Engineer: A methionine on a helix of ClpS, the ATP-dependent Clp protease adapter protein from Rhodobacterales, lies under the CDR2 loop of this nanobody.

The target sequence is: MQTTQTNLMTSRLTIRAQNDGSDSDIGDQNGDTALATKPKSKTARPPMYKVMLLNDDYTPMEFVVHVLERFFGIGHSGAIELMLTVHKKGLAVVGVFSHEIAETKVMQVMECARQHEHPLQCTMEKE

The starting nanobody is: EVQLVESGGGLVQAGGSLRLSCVASGIIVRDNLMAWYRQPPGNERDWVATIYRDDTIYADSVKGRFTVSRDNAKNTLYLQMNSLEPEDTATYYCWDADNEIWGQGTLVTVSS

This is the structural model for those sequences.
Amino acid sequence: MQTTQTNLMTSRLTIRAQNDGSDSDIGDQNGDTALATKPKSKTARPPMYKVMLLNDDYTPMEFVVHVLERFFGIGHSGAIELMLTVHKKGLAVVGVFSHEIAETKVMQVMECARQHEHPLQCTMEKE
Amino acid sequence: EVQLVESGGGLVQAGGSLRLSCVASGIIVRDNLMAWYRQPPGNERDWVATIYRDDTIYADSVKGRFTVSRDNAKNTLYLQMNSLEPEDTATYYCWDADNEIWGQGTLVTVSS
Repeated sequence: MQTTQTNLMTSRLTIRAQNDGSDSDIGDQNGDTALATKPKSKTARPPMYKVMLLNDDYTPMEFVVHVLERFFGIGHSGAIELMLTVHKKGLAVVGVFSHEIAETKVMQVMECARQHEHPLQCTMEKE
Repeated sequence: EVQLVESGGGLVQAGGSLRLSCVASGIIVRDNLMAWYRQPPGNERDWVATIYRDDTIYADSVKGRFTVSRDNAKNTLYLQMNSLEPEDTATYYCWDADNEIWGQGTLVTVSS
């Protein structure tokens, strides 16, 4: 169900964490050890977090589809495929976001599920 | 061996009704996520409806007109199609999601 996840598999940000190398952000490019006054710096992307829905036997399928459409902007046919994936695989990644956005999405889904008395679980982990 | 055999297709006038059957062997239909798909002539296979235990969900294009149900004693899945329209013309397939098995399909033709 990758075509309807709004292409979240491709990074939207050019900034990502890197271990070593050169960059050109606020900090200067650094050499090996040479720039004792300037540490090596790299253009870092913020860490990204995948948000996941977990399968259960009690949450109505229509509610799962609704959650995917409303909170993740997934089109109807893609939401159906993701819902089926959650059933088949036990869980599915439904979006990838910055830490703060991922936390907000998890909270929105969990609150919506609890308000409707569904046991649906939503979680996040670093990509 | 898992087998799904659809039947009940045929020619029907617009506004009419038809009930499709999918007889399963090698699985227990109640325990599996089962679905109906359809493939209109010259087009891709489209999802129609899914049933899992007592829960059902339908494509918007068929909601209110089609009803999926099951007879556990006969291990058979049904699709009741009412208020048929020419755009419902397709080969209808039963699908078992857990084993990823398709039936052979049954042709429904809706004439205007």

What does the interface look like?

Analyst: Structures and changes in binding here are all predictions, not measurements. Numbering is sequential along each chain, not by an antibody scheme. That methionine is target M61, touched by binder T50, Y52, D55 and I57. Nearby are the target's loop residues D57 and P60 and helical E62, I80, L84, H87 and K88. Each candidate is compared with the baseline, the best design so far.

Engineer: What does Y52F do in CDR2?

Analyst: It is expected to enhance affinity and becomes the baseline. The ring keeps its contacts with target M61 and H87 and adds D57. Dropping the hydroxyl may let it settle more closely.

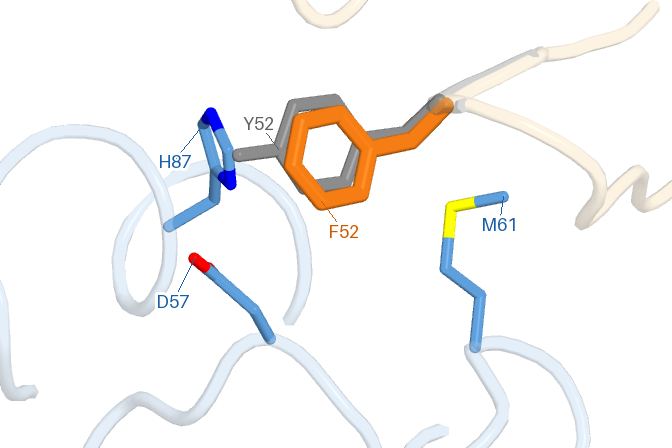
Y52F beside target D57, M61 and H87, with the old side chain gray, the new one orange and target residues blue. Throughout, dashed lines are the polar contacts of just the one model drawn; the text counts only contacts that most of the models share.

Engineer: And A97Q+E100N, in CDR3?

Analyst: That ranks lower. A97 only grazes target K88, whereas Q97 hydrogen-bonds to the backbone of L84. But neutral N100 loses the salt bridge to K88, and the pose shifts, taking binder L33 off L84. The new bond apparently does not make up for those losses.

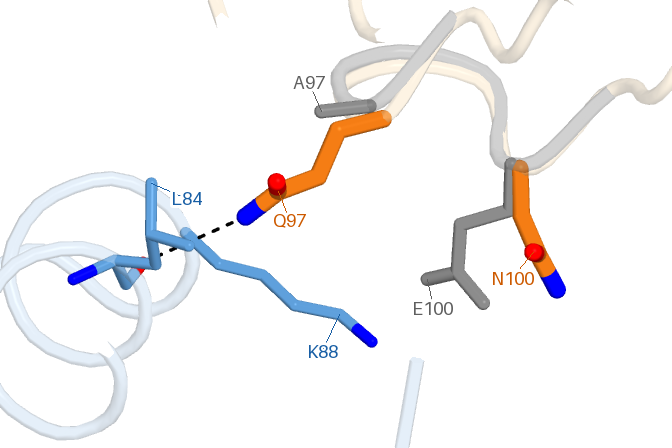
A97Q+E100N with target L84 and K88, the old binder overlaid on the new pose.

Engineer: What about L33F, in CDR1?

Analyst: It is predicted to bind far more weakly, with no reliable placement on the target. The leucine rests against target L84 and H87, where a rigid ring may not fit.

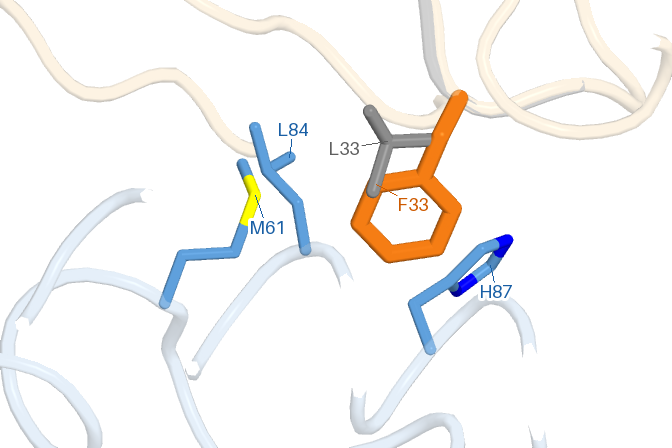
L33F overlaid on the earlier pose, with target M61, L84 and H87.

Engineer: How does L33Q+A97Q fare?

Analyst: It is far inferior by the score, and its pose is uncertain. Glutamine would put a polar amide against hydrophobic target L84, a plausible cost, though the replacement at 97 could also contribute.

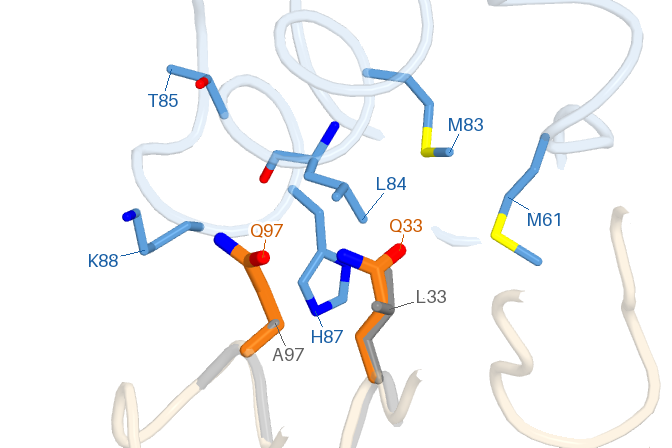
L33Q+A97Q overlaid on the earlier pose, near target L84, H87 and K88.

Engineer: What happens with D55N, in CDR2?

Analyst: It is predicted to be strongly deleterious, leaving no dependable pose. D55 touches target P60 and M61 and hydrogen-bonds to the M61 backbone. Asparagine is similar in size, so the charge probably matters: carboxylates suit the free backbone NH groups where a helix begins.

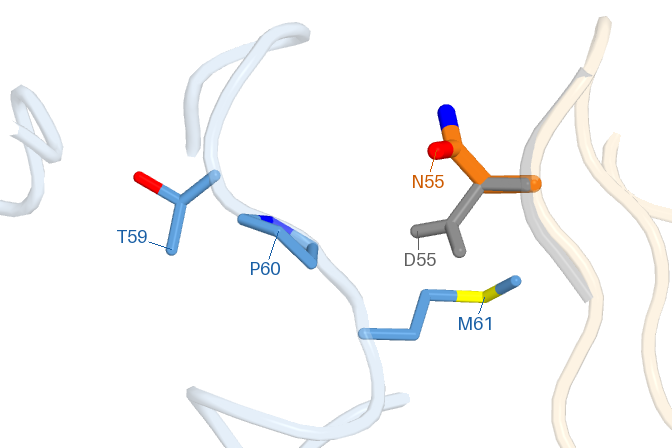
D55N overlaid on the earlier pose, with target T59, P60 and M61.

Engineer: And L33F+D98I, spanning CDR1 and CDR3?

Analyst: This ranks far lower, again without a trustworthy pose. Isoleucine cannot make the hydrogen bond from D98 to target H87, but L33F is already damaging alone, so the cost of D98I is unknown.

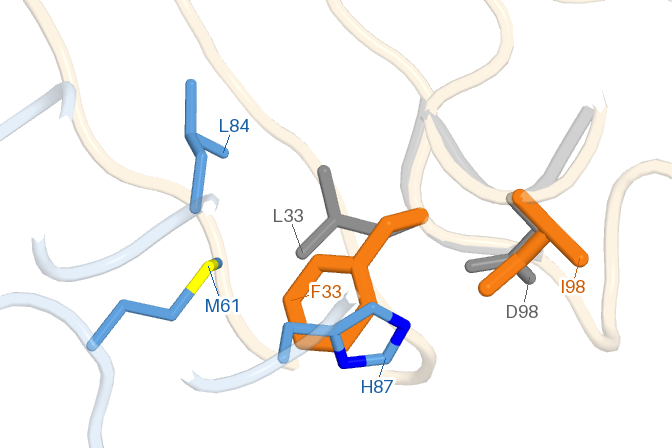
L33F+D98I overlaid on the earlier pose, with target M61, L84 and H87.

Engineer: What does I51F do in CDR2?

Analyst: It is expected to reduce affinity sharply. Both side chains only brush target M61, yet binder R53 stops nestling against target D57. The larger ring may disturb the loop, although the contacts hardly explain so large a drop.

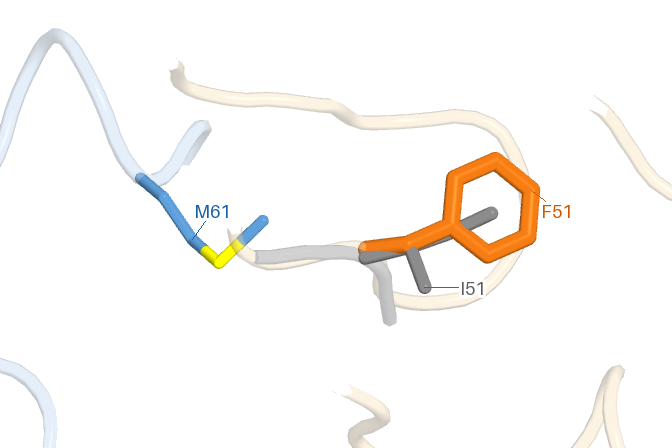
I51F beside target M61.

Engineer: How about L33I+D55E?

Analyst: The pair is predicted to bind much more weakly. I33 keeps target H87 but loses L84. E55 hydrogen-bonds to the backbones of both M61 and E62, while bringing its charge near the like charge of E62. The pose shifts and binder F52 leaves target D57. Either replacement could be responsible.

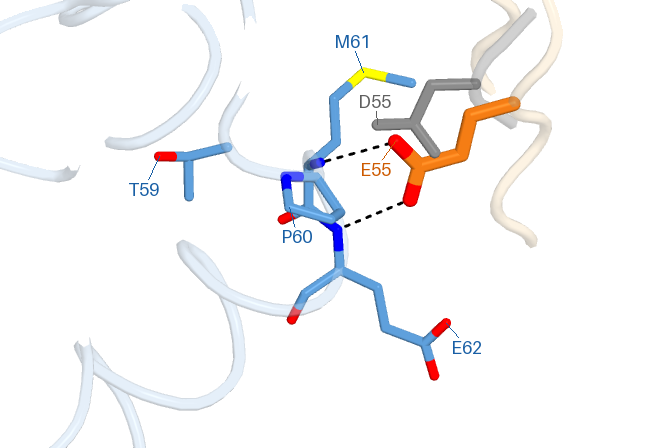
D55E with target T59, P60, M61 and E62.

Engineer: And I57L+E100D, in CDR2 and CDR3?

Analyst: This candidate ranks higher, and both replacements enter the baseline. Binder L57 keeps target M61 and E62, trading V65 for I80. The shorter D100 retains the salt bridge to K88, and binder W95 now touches that lysine too. The fit may be snugger, but the credit cannot be divided.

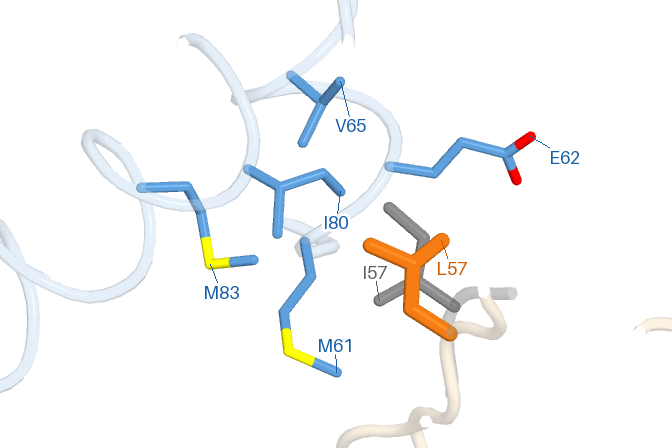
I57L with target M61, E62, V65, I80 and M83.

Engineer: What does F52W give?

Analyst: A candidate far inferior by the score. Tryptophan touches the same target D57, M61 and H87, but binder R53 loses its salt bridge to D57. The extra bulk may push that pairing apart.

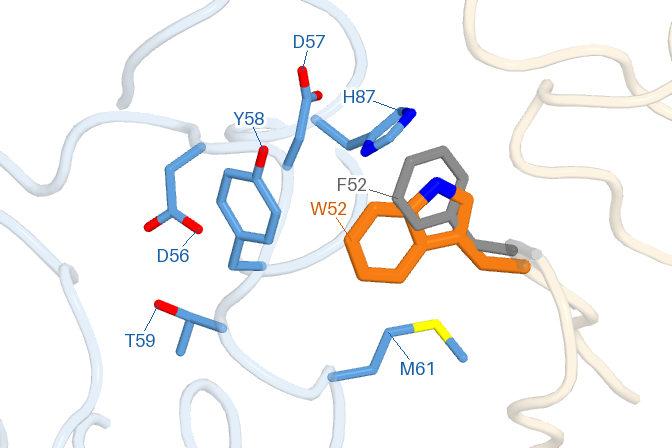
F52W among target D57, Y58, M61 and H87.

Engineer: What about L33W+D55I?

Analyst: It is expected to reduce affinity greatly, and the binder cannot be placed with confidence. Tryptophan may crowd target L84 and H87, while isoleucine has no side-chain acceptor for the M61 backbone.

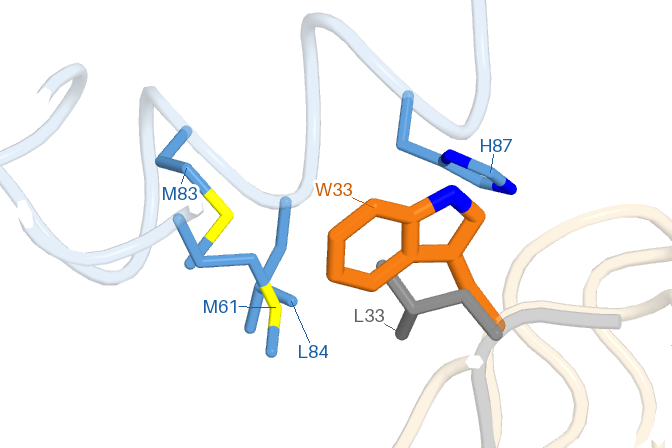
L33W overlaid on the earlier pose, with target M61, M83, L84 and H87.

Engineer: And D55Y+W95Q, in CDR2 and CDR3?

Analyst: That is predicted to be highly deleterious, with the pose unresolved. It removes both the carboxylate beside target M61 and the broad ring covering L84 and K88. Either loss might be enough.

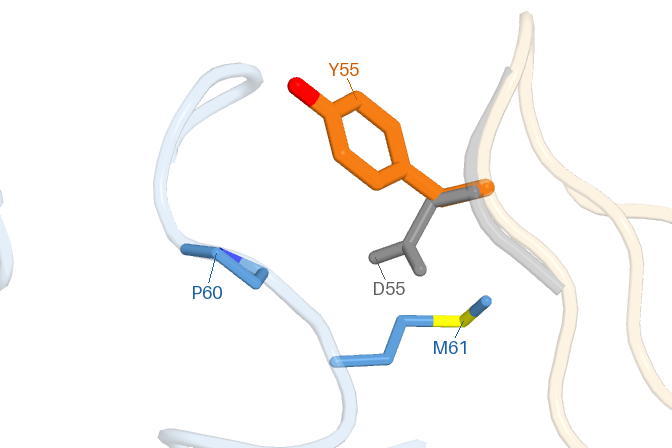
D55Y overlaid on the earlier pose, with target P60 and M61.

Engineer: How does L33H compare?

Analyst: It ranks far lower. Histidine keeps target H87 but loses L84. Binder F52 also leaves H87, and R53 loses its salt bridge to target D57. A polar ring here seems to unsettle neighbouring CDR2.

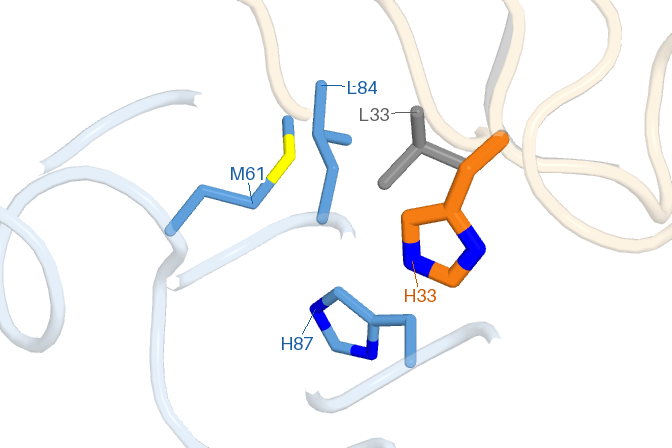
L33H with target M61, L84 and H87, the old binder overlaid on the new pose.

Engineer: What happens with D55E+D100T?

Analyst: It is predicted to bind more weakly. E55 again reaches the backbones of target M61 and E62. T100 touches K88 but cannot form a salt bridge, binder W95 slips off K88, and D98 loses its hydrogen bond to H87. The loosened CDR3 is a plausible cause.

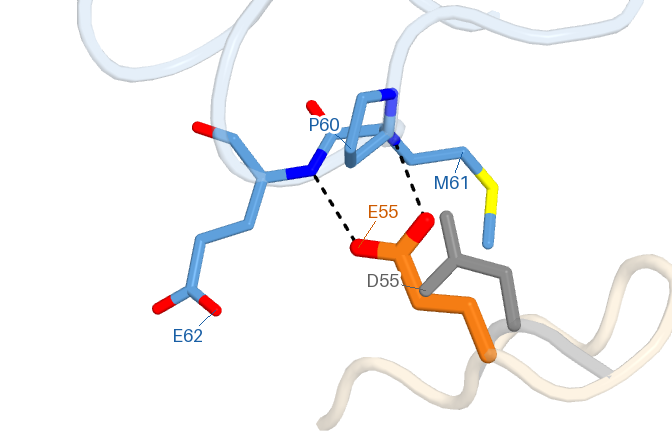
D55E with target P60, M61 and E62.

Engineer: And D55E+T56I, both in CDR2?

Analyst: This is predicted to be beneficial and becomes the baseline. E55 adds the backbone bond to target E62, despite their like charges. T56 only skims M61, and I56 has no consistent target contact. Binder L33 gains M61 and R53 bonds to the target D57 backbone, while binder L57 leaves I80. Glutamate's reach may help when the rest of the interface holds, but neither replacement is tested alone.

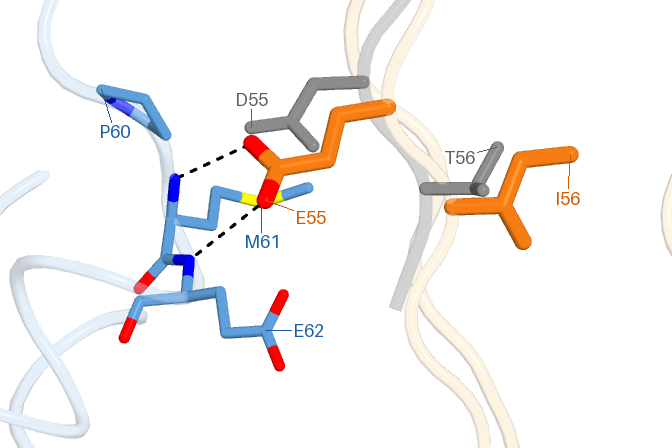
D55E+T56I with target P60, M61 and E62.

Engineer: What about F52I+E55K?

Analyst: It is far inferior by the score, with no credible pose. Isoleucine removes the ring against target M61 and H87. Lysine might seem a match for acidic E62, but it cannot accept the backbone hydrogen bonds. Both changes may hurt.

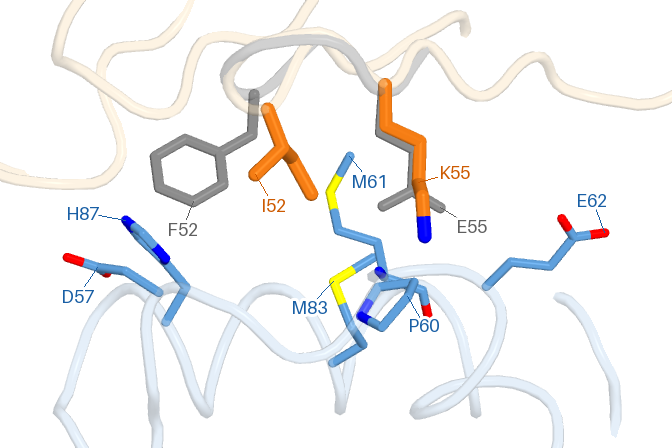
F52I+E55K overlaid on the earlier pose, near target D57, M61, E62 and H87.

Engineer: And R53K+D98E, in CDR2 and CDR3?

Analyst: That is predicted to be about neutral, so the baseline stays. K53 keeps the backbone bond to target D57 but loses the salt bridge and close packing. E98 keeps its hydrogen bond to H87, with less contact. The retained bonds may suffice, or the effects may offset each other.

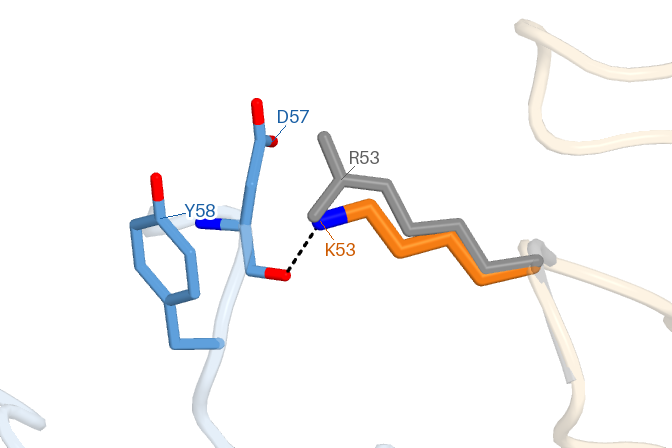
R53K with target D57 and Y58.

Engineer: Which design is best overall?

Analyst: The one carrying Y52F+D55E+T56I+I57L+E100D. It ranks far higher than the start, and its predicted interface is confident.

Its sequence is: EVQLVESGGGLVQAGGSLRLSCVASGIIVRDNLMAWYRQPPGNERDWVATIFRDEILYADSVKGRFTVSRDNAKNTLYLQMNSLEPEDTATYYCWDADNDIWGQGTLVTVSS

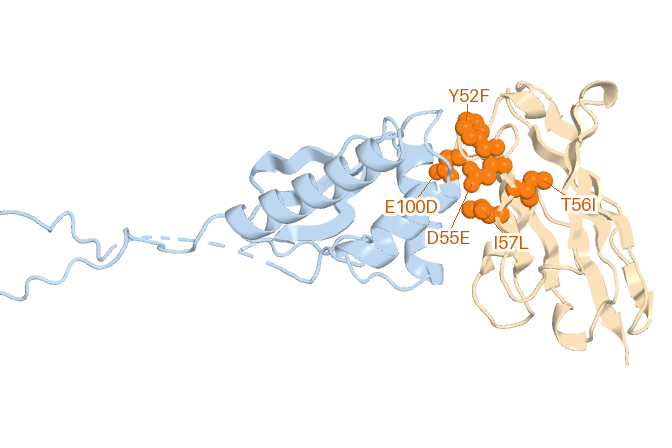
The final complex, with the target pale blue, the binder pale orange and side chains that differ from the start as orange spheres.

Engineer: So what does this target want from a binder?

Analyst: The predictions favor hydrophobic side chains of the right size around target M61, L84 and H87: leucine at binder 33 and phenylalanine at 52, supported by T50, L57 and W95. In the framework, W47 meets target I80 and Y37 hydrogen-bonds to E81, though neither is varied.

Around that core they favor an acid at binder 55 for the M61 and E62 backbone, a basic residue at 53 facing target D57, a hydrogen-bonding acid at 98 for H87, and an acid at 100 for K88.

They disfavor rings or polar groups at 33, a large ring at 51, tryptophan at 52, and losing the negative charge at 55. Candidates lacking the acid at 100 also rank lower, though always alongside another replacement.